# Editing a nanobody against a putative zinc ribbon protein

The target, a putative zinc ribbon domain-containing protein from Bacteroidota: MKTTDMNICQNCGIPIRSMSDFGTYADGSANTDYCFDCYQDGLFTDHIITLEEKMARNIAIAQKLGMTRSKAHQMAKSKLRGLSRWHKSRKKVSSKKKEQGDT

The starting nanobody: QVQLQESGGGLVQAGGSLRLSCAASGYPFSNLLMGWYRQAPGKEREFVAAIDPIGITAYADSVKGRFTISRDNAKNTVYLQMNSLKPEDTAVYYCAALDVRRASTAYWGQGTQVTVSS

Predicted structure:
Amino acid sequence: MKTTDMNICQNCGIPIRSMSDFGTYADGSANTDYCFDCYQDGLFTDHIITLEEKMARNIAIAQKLGMTRSKAHQMAKSKLRGLSRWHKSRKKVSSKKKEQGDT
Amino acid sequence: QVQLQESGGGLVQAGGSLRLSCAASGYPFSNLLMGWYRQAPGKEREFVAAIDPIGITAYADSVKGRFTISRDNAKNTVYLQMNSLKPEDTAVYYCAALDVRRASTAYWGQGTQVTVSS
Repeated sequence: MKTTDMNICQNCGIPIRSMSDFGTYADGSANTDYCFDCYQDGLFTDHIITLEEKMARNIAIAQKLGMTRSKAHQMAKSKLRGLSRWHKSRKKVSSKKKEQGDT
Repeated sequence: QVQLQESGGGLVQAGGSLRLSCAASGYPFSNLLMGWYRQAPGKEREFVAAIDPIGITAYADSVKGRFTISRDNAKNTVYLQMNSLKPEDTAVYYCAALDVRRASTAYWGQGTQVTVSS
């Protein structure tokens, strides 16, 4: 993968072109790792937690353009491996934490 | 809303080269997954190549190594360089686009004819 010497949204993979297009922390300051549509008020806007969920969405989008499932999968995998939100080992996270016993 | 205009098609002898262009307007080009598709007479439209906003590419097996997709975000344009053309590459070539962040409707150009004579 070749970057374009500009900030790349580490969630969705689009280039971020101006200061107003960056995501925001809860205090309103810019988060330069993400675009505004992906990250607002210190939170991701998409409610997607796992690499598997993000892969499925990217595959569906590429298939909607008419790519075969196999090529859609190859493209999504190549893209997401280069994005910091997704290329690290997925942390095991659930709606509850074993140590705390929450439901 | 996305308008796509293909150009660069034509008649070429086998072994030759052509470069197709697709100019996009009416949408932030840098958000678009761009693709090339082709349809020969009597056949279903088939995927040729795609490129995402940051340059990740995919190719149909039948064109890999001969065709190269590229994009120029400053010119709102995607290209298809077609080398070592074969008669079986003869088709109408379509440009297509879709926003990578949304499961929106795909947008299609009107197509450009490529004819490869033996």

The site combines a helical surface bearing the target's Ile61, Lys64, Leu65, Met75 and Lys79 with loops bearing Ile14, Pro15 and Met67. Each chain is numbered sequentially, without an antibody scheme. Edited residues belong to the binder, and the partners they touch belong to the target. All structures and binding effects are computed, not measured, and may be mistaken.

## Tyr59 to Phe and Ala96 to Ser

In the starting design, the current lead, CDR2's Tyr59 hydrogen-bonds through its backbone to Lys71, and CDR3's Ala96 rests on Leu65. With these edits, the binder is predicted to bind worse, and both are dropped. The contacts persist, and the binder's Tyr37 even gains a hydrogen bond to the Met67 backbone, so they leave the decline unexplained.

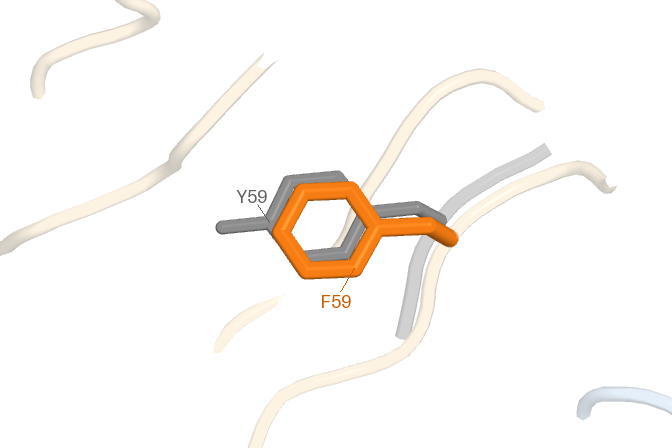
Tyr59 to Phe, with the old side chain gray and the new one orange; target residues, blue in these close-ups, are too distant to appear. Throughout, dashed lines are the polar contacts of just the one model drawn; only those that persist from model to model count as bonds in the text.

## Ile54 to Gln and Arg101 to Lys

Ile54 in CDR2 touches Ile8, while Arg101 in CDR3 meets Cys12, Ile14 and Arg57 and forms a salt bridge with Asp37. Swapped into the current lead, the pair boosts predicted binding and is kept. Gln54 reaches Gly13, Lys79 and Leu83, hydrogen-bonding to the Lys79 backbone. Lys101 retains the salt bridge, and the binder's Asp52 gains one with Lys79. Better polar pairing around Lys79 may be responsible, though neither edit is isolated.

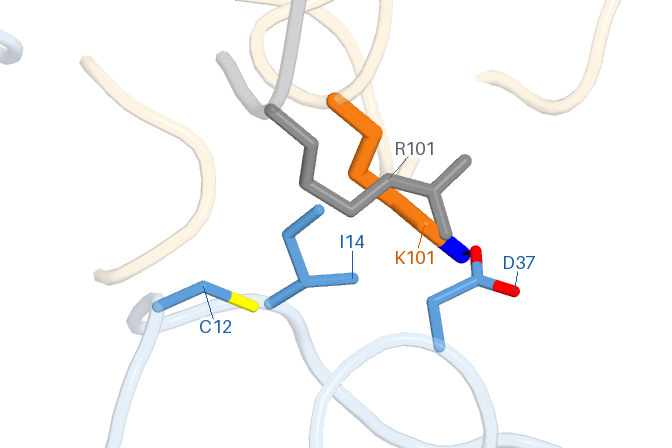
Arg101 to Lys beside the target's Cys12, Ile14 and Asp37.

## Leu98 to Ile

Leu98 in CDR3 now lies against Lys64 and Leu65. The prediction for this edit is better binding, and the mutant becomes the current lead. Ile98 keeps both partners and takes over Ile61 from the binder's Val100. Branching nearer the backbone probably fits this hydrophobic stretch of helix more closely.

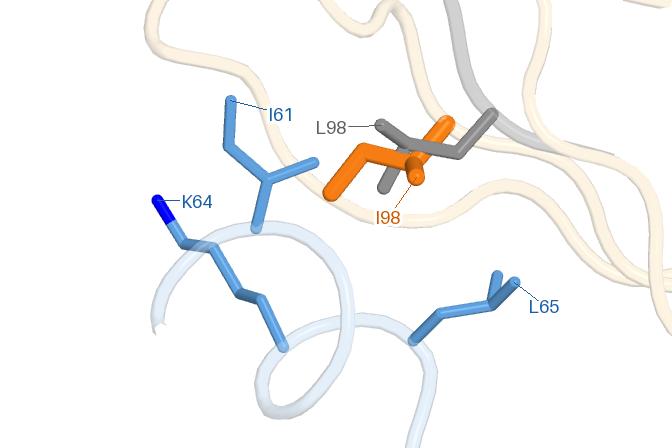
Leu98 to Ile beside the target's Ile61, Lys64 and Leu65.

## Pro53 to Leu and Gln54 to Trp

In CDR2, Pro53 sits on Ile14 and Gln54 bonds to the Lys79 backbone. Under these edits, the interface is expected to become far weaker, and they are discarded. No reliable binding arrangement emerges. Losing proline's rigidity, replacing the amide with a bulky ring, or both could be responsible.

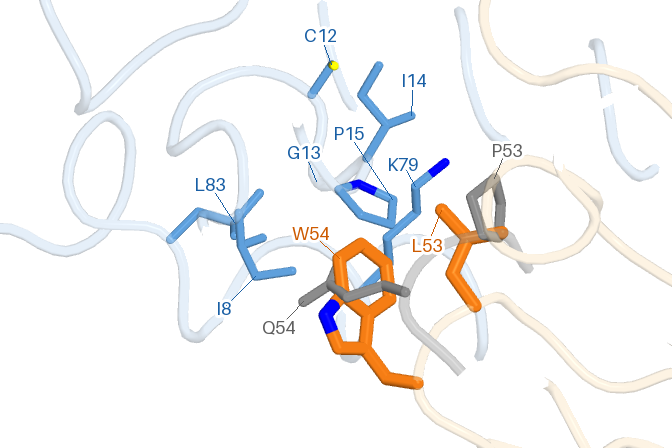
Pro53 to Leu and Gln54 to Trp near the target's Ile14, Lys79 and Leu83.

## Leu33 to Phe and Pro53 to Met

Leu33 in CDR1 nestles among Ala62, Leu65 and Met75, and Pro53 touches Ile14. This mutant's predicted affinity is far lower than the current lead's, which stands. Phe33 adds Met67 and Met53 retains Ile14, but the binder's Ala50 shifts from Met67 to Met75, Ile56 loses Met75, and Ala106 loses Leu65. The larger side chains may displace their neighbours.

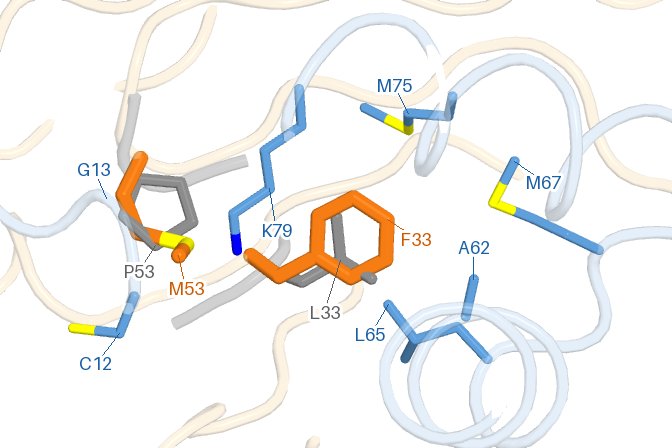
Leu33 to Phe and Pro53 to Met near the target's Ala62, Leu65, Met67 and Met75.

## Ile98 to Gln

Ile98 covers Ile61, Lys64 and Leu65. With glutamine here, the binder ends up binding worse in the model, so isoleucine stays. Gln98 touches only Leu65, suggesting that a flexible polar chain covers this patch less well than either leucine or isoleucine.

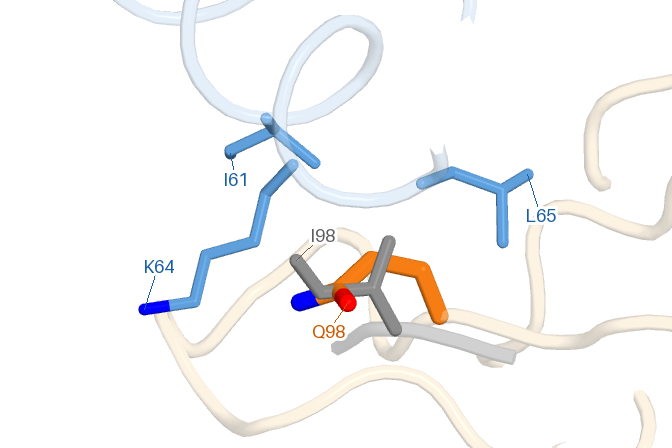
Ile98 to Gln beside the target's Ile61, Lys64 and Leu65.

## Val100 to Ile and Arg102 to Tyr

In CDR3, Val100 contacts Ile14, whereas Arg102 has no consistent partner. Together the edits leave predicted binding essentially unaltered and are not adopted. Ile100 stays on Ile14, and Tyr102 hydrogen-bonds to Asp37. An exposed hydrogen bond may yield little because it merely replaces one to water.

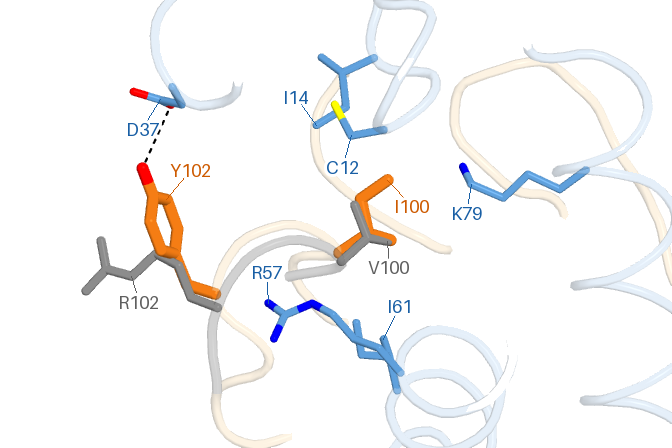
Val100 to Ile and Arg102 to Tyr near the target's Ile14, Asp37 and Arg57.

## Ser30 to His and Ser104 to Asn

Ser30 in CDR1 touches Pro15, and Ser104 in CDR3 makes a backbone hydrogen bond with Lys64. The prediction shows no real difference, so the current lead stands. His30 keeps Pro15 and hydrogen-bonds to Arg17, but Asn104 only grazes Lys64 and the binder's Ile56 loses Met75. Gains and losses may cancel.

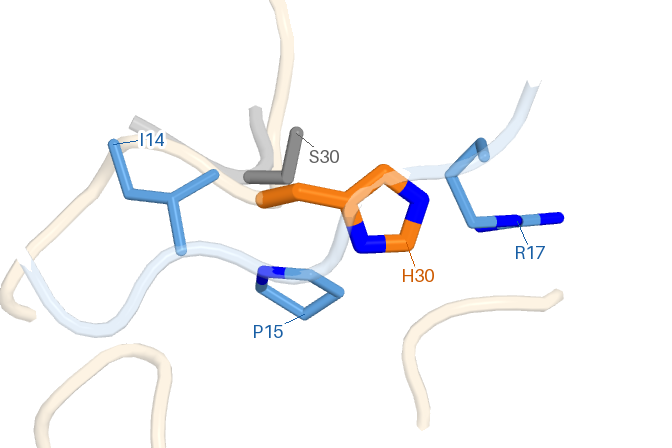
Ser30 to His beside the target's Ile14, Pro15 and Arg17.

## Ala50 to Ile and Lys101 to Tyr

Ala50 in CDR2 lies against Met67, and Lys101 against Cys12 and Ile14. The modelled interface becomes far weaker under these edits, and neither is kept. The binder cannot be placed with confidence. Isoleucine may crowd Met67, while tyrosine removes a positive charge near the target's Asp37; either could matter.

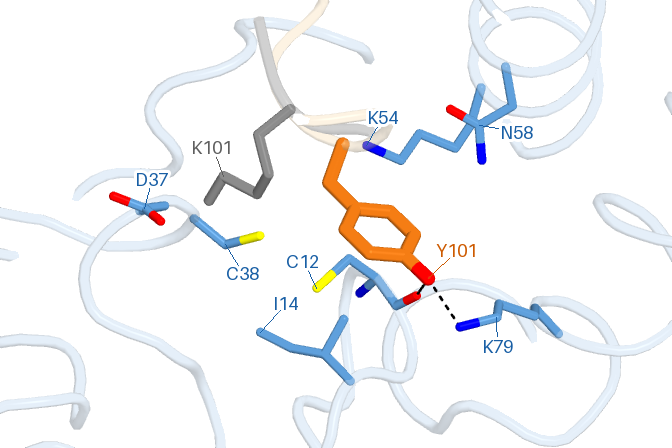
Lys101 to Tyr near the target's Cys12, Ile14 and Asp37.

## Thr57 to Asp

Thr57 in CDR2 only brushes Met75. The mutant's predicted affinity is similar to the current lead's, and threonine remains. The binder's Asp57 is equally peripheral, which probably explains why its charge is tolerated, although Gln54 loses its bond to the Lys79 backbone.

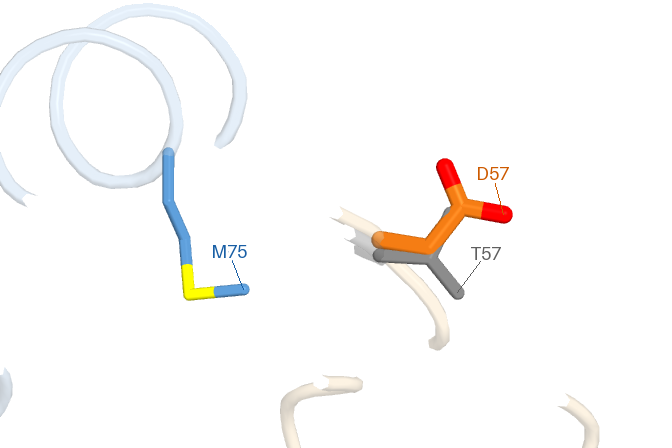
Thr57 to Asp beside the target's Met75.

## Asp52 to Leu and Lys101 to Tyr

Asp52 in CDR2 makes only glancing contact with Met75 and Lys79 in this model, while Lys101 meets Cys12 and Ile14. The edited binder is predicted to bind far worse and is set aside. Its placement is uncertain. Each edit removes a charge near an opposite one on the target, which may be costly, but their shares cannot be separated.

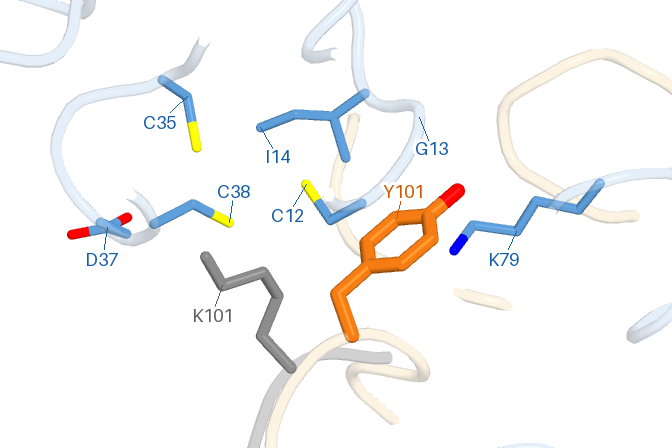
Lys101 to Tyr near the target's Cys12, Ile14, Asp37 and Lys79.

## Ser104 to His

Ser104 bonds to Lys64 through its backbone. Introducing histidine does not appreciably alter predicted binding, and serine stays. Like asparagine earlier, His104 scarcely reaches Lys64; elsewhere, the binder's Gln54 gains Leu83 and Ile56 loses Met75. The backbone bond appears dispensable.

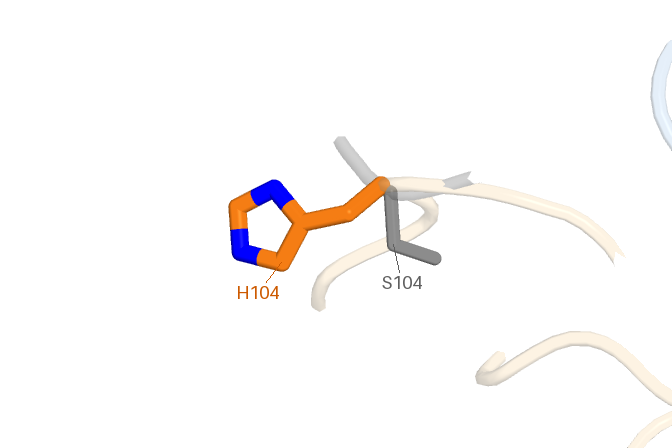
Ser104 to His, with no target residue near enough to be drawn.

## Ala50 to Asn and Asp52 to Arg

Ala50 contacts Met67, and Asp52 lies at the margin of Met75 and Lys79. The forecast is far worse binding, so the current lead is retained. No dependable complex is found. Arginine could repel Lys79, and asparagine, like isoleucine, may be too large for position 50.

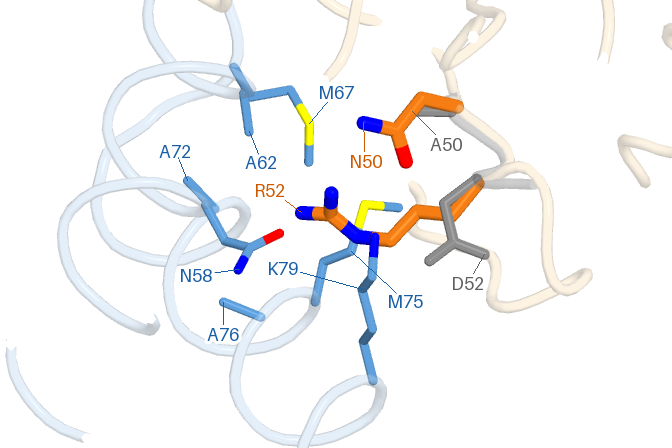
Ala50 to Asn and Asp52 to Arg, overlaid on the current lead's pose near the target's Met67, Met75 and Lys79.

## Ser30 to Asp and Val100 to Ile

Ser30 touches Pro15, and Val100 touches Ile14. Under these edits, the interface is predicted to become stronger, and both enter the current lead. Asp30 keeps Pro15 and forms a salt bridge with Arg17, while Ile100 remains on Ile14. The binder's Gln54 also gains a hydrogen bond to Lys79 and contact with Leu83. Charge pairing with Arg17 is a plausible reason, since the earlier mutants with His30 or Ile100 brought no gain, but neither edit is tested alone.

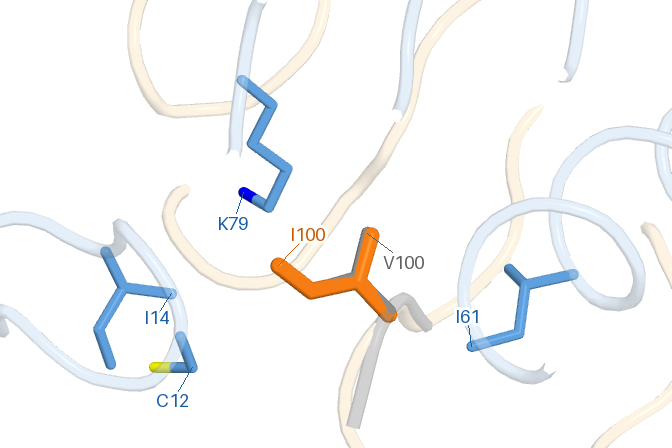
Val100 to Ile near the target's Cys12, Ile14 and Ile61.

## Gly35 to Asn and Ile56 to Arg

Gly35 in CDR1 lightly touches Leu65, and Ile56 in CDR2 spans Met75, Ser78 and Lys79. Predicted affinity is far lower than the current lead's, and the pair is rejected. The model yields no trustworthy arrangement. Asparagine may lack room where glycine sat, and arginine would put a positive charge beside Lys79.

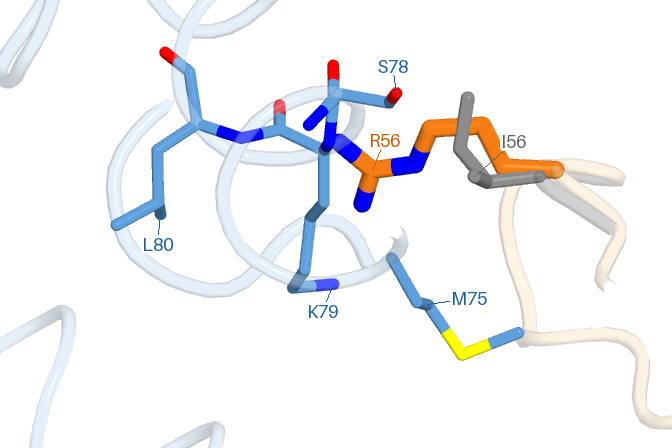
Ile56 to Arg, overlaid on the current lead's pose beside the target's Met75, Ser78 and Lys79.

## Asp52 to Trp

Asp52 now forms a salt bridge with Lys79. With tryptophan, the binder is expected to bind far worse, so aspartate stays. The binding geometry becomes uncertain, and here a single edit is responsible. Together with the leucine and arginine mutants, this suggests that the position needs a small, negatively charged side chain.

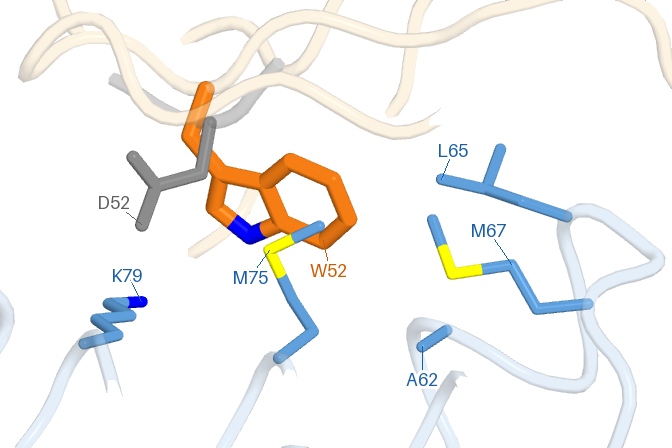
Asp52 to Trp near the target's Leu65, Met67, Met75 and Lys79.

## What the target asks of a binder

The best design carries Ser30 to Asp, Ile54 to Gln, Leu98 to Ile, Val100 to Ile and Arg101 to Lys. It is predicted to bind far better than the start, through a confidently modelled interface.

Its sequence: QVQLQESGGGLVQAGGSLRLSCAASGYPFDNLLMGWYRQAPGKEREFVAAIDPQGITAYADSVKGRFTISRDNAKNTVYLQMNSLKPEDTAVYYCAAIDIKRASTAYWGQGTQVTVSS

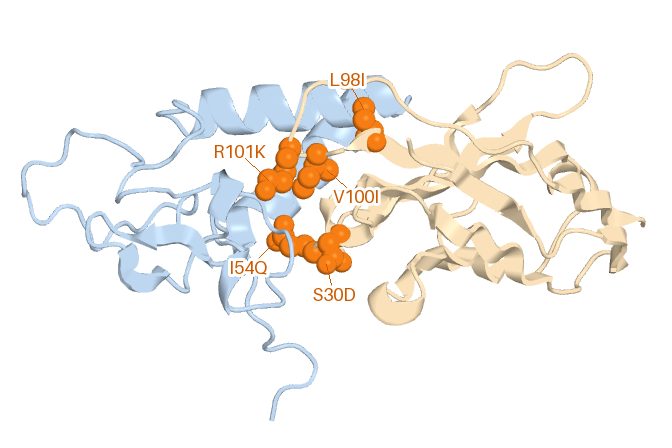
The final complex, with the target pale blue, the binder pale orange and side chains that differ from the start as orange spheres.

The predictions favor a close-fitting hydrophobic centre. The binder's Ile98 covers the target's Ile61, Lys64 and Leu65, while Leu33, Ala50 and Ile56 meet the surface around Leu65, Met67 and Met75, and Pro53 and Ile100 rest on Ile14. From the unedited framework, Tyr37 holds Leu65 and Gly66, Phe47 meets Met67, and Asp61 pairs with Lys71.

Around this centre they favor complementary polar side chains: the binder's Asp30 facing Arg17, Asp52 and Gln54 facing Lys79, and Lys101 facing Asp37. Binder positions 57, 102 and 104 appear tolerant but offer little.

The clearest things to avoid, each shown by a single edit, are a bulky aromatic in place of Asp52 and a polar amide in place of Ile98. Paired edits also caution against enlarging the binder's Leu33, Gly35 or Ala50, replacing Pro53, putting an aromatic at 54 or 101, or bringing positive charge toward the target's Lys79.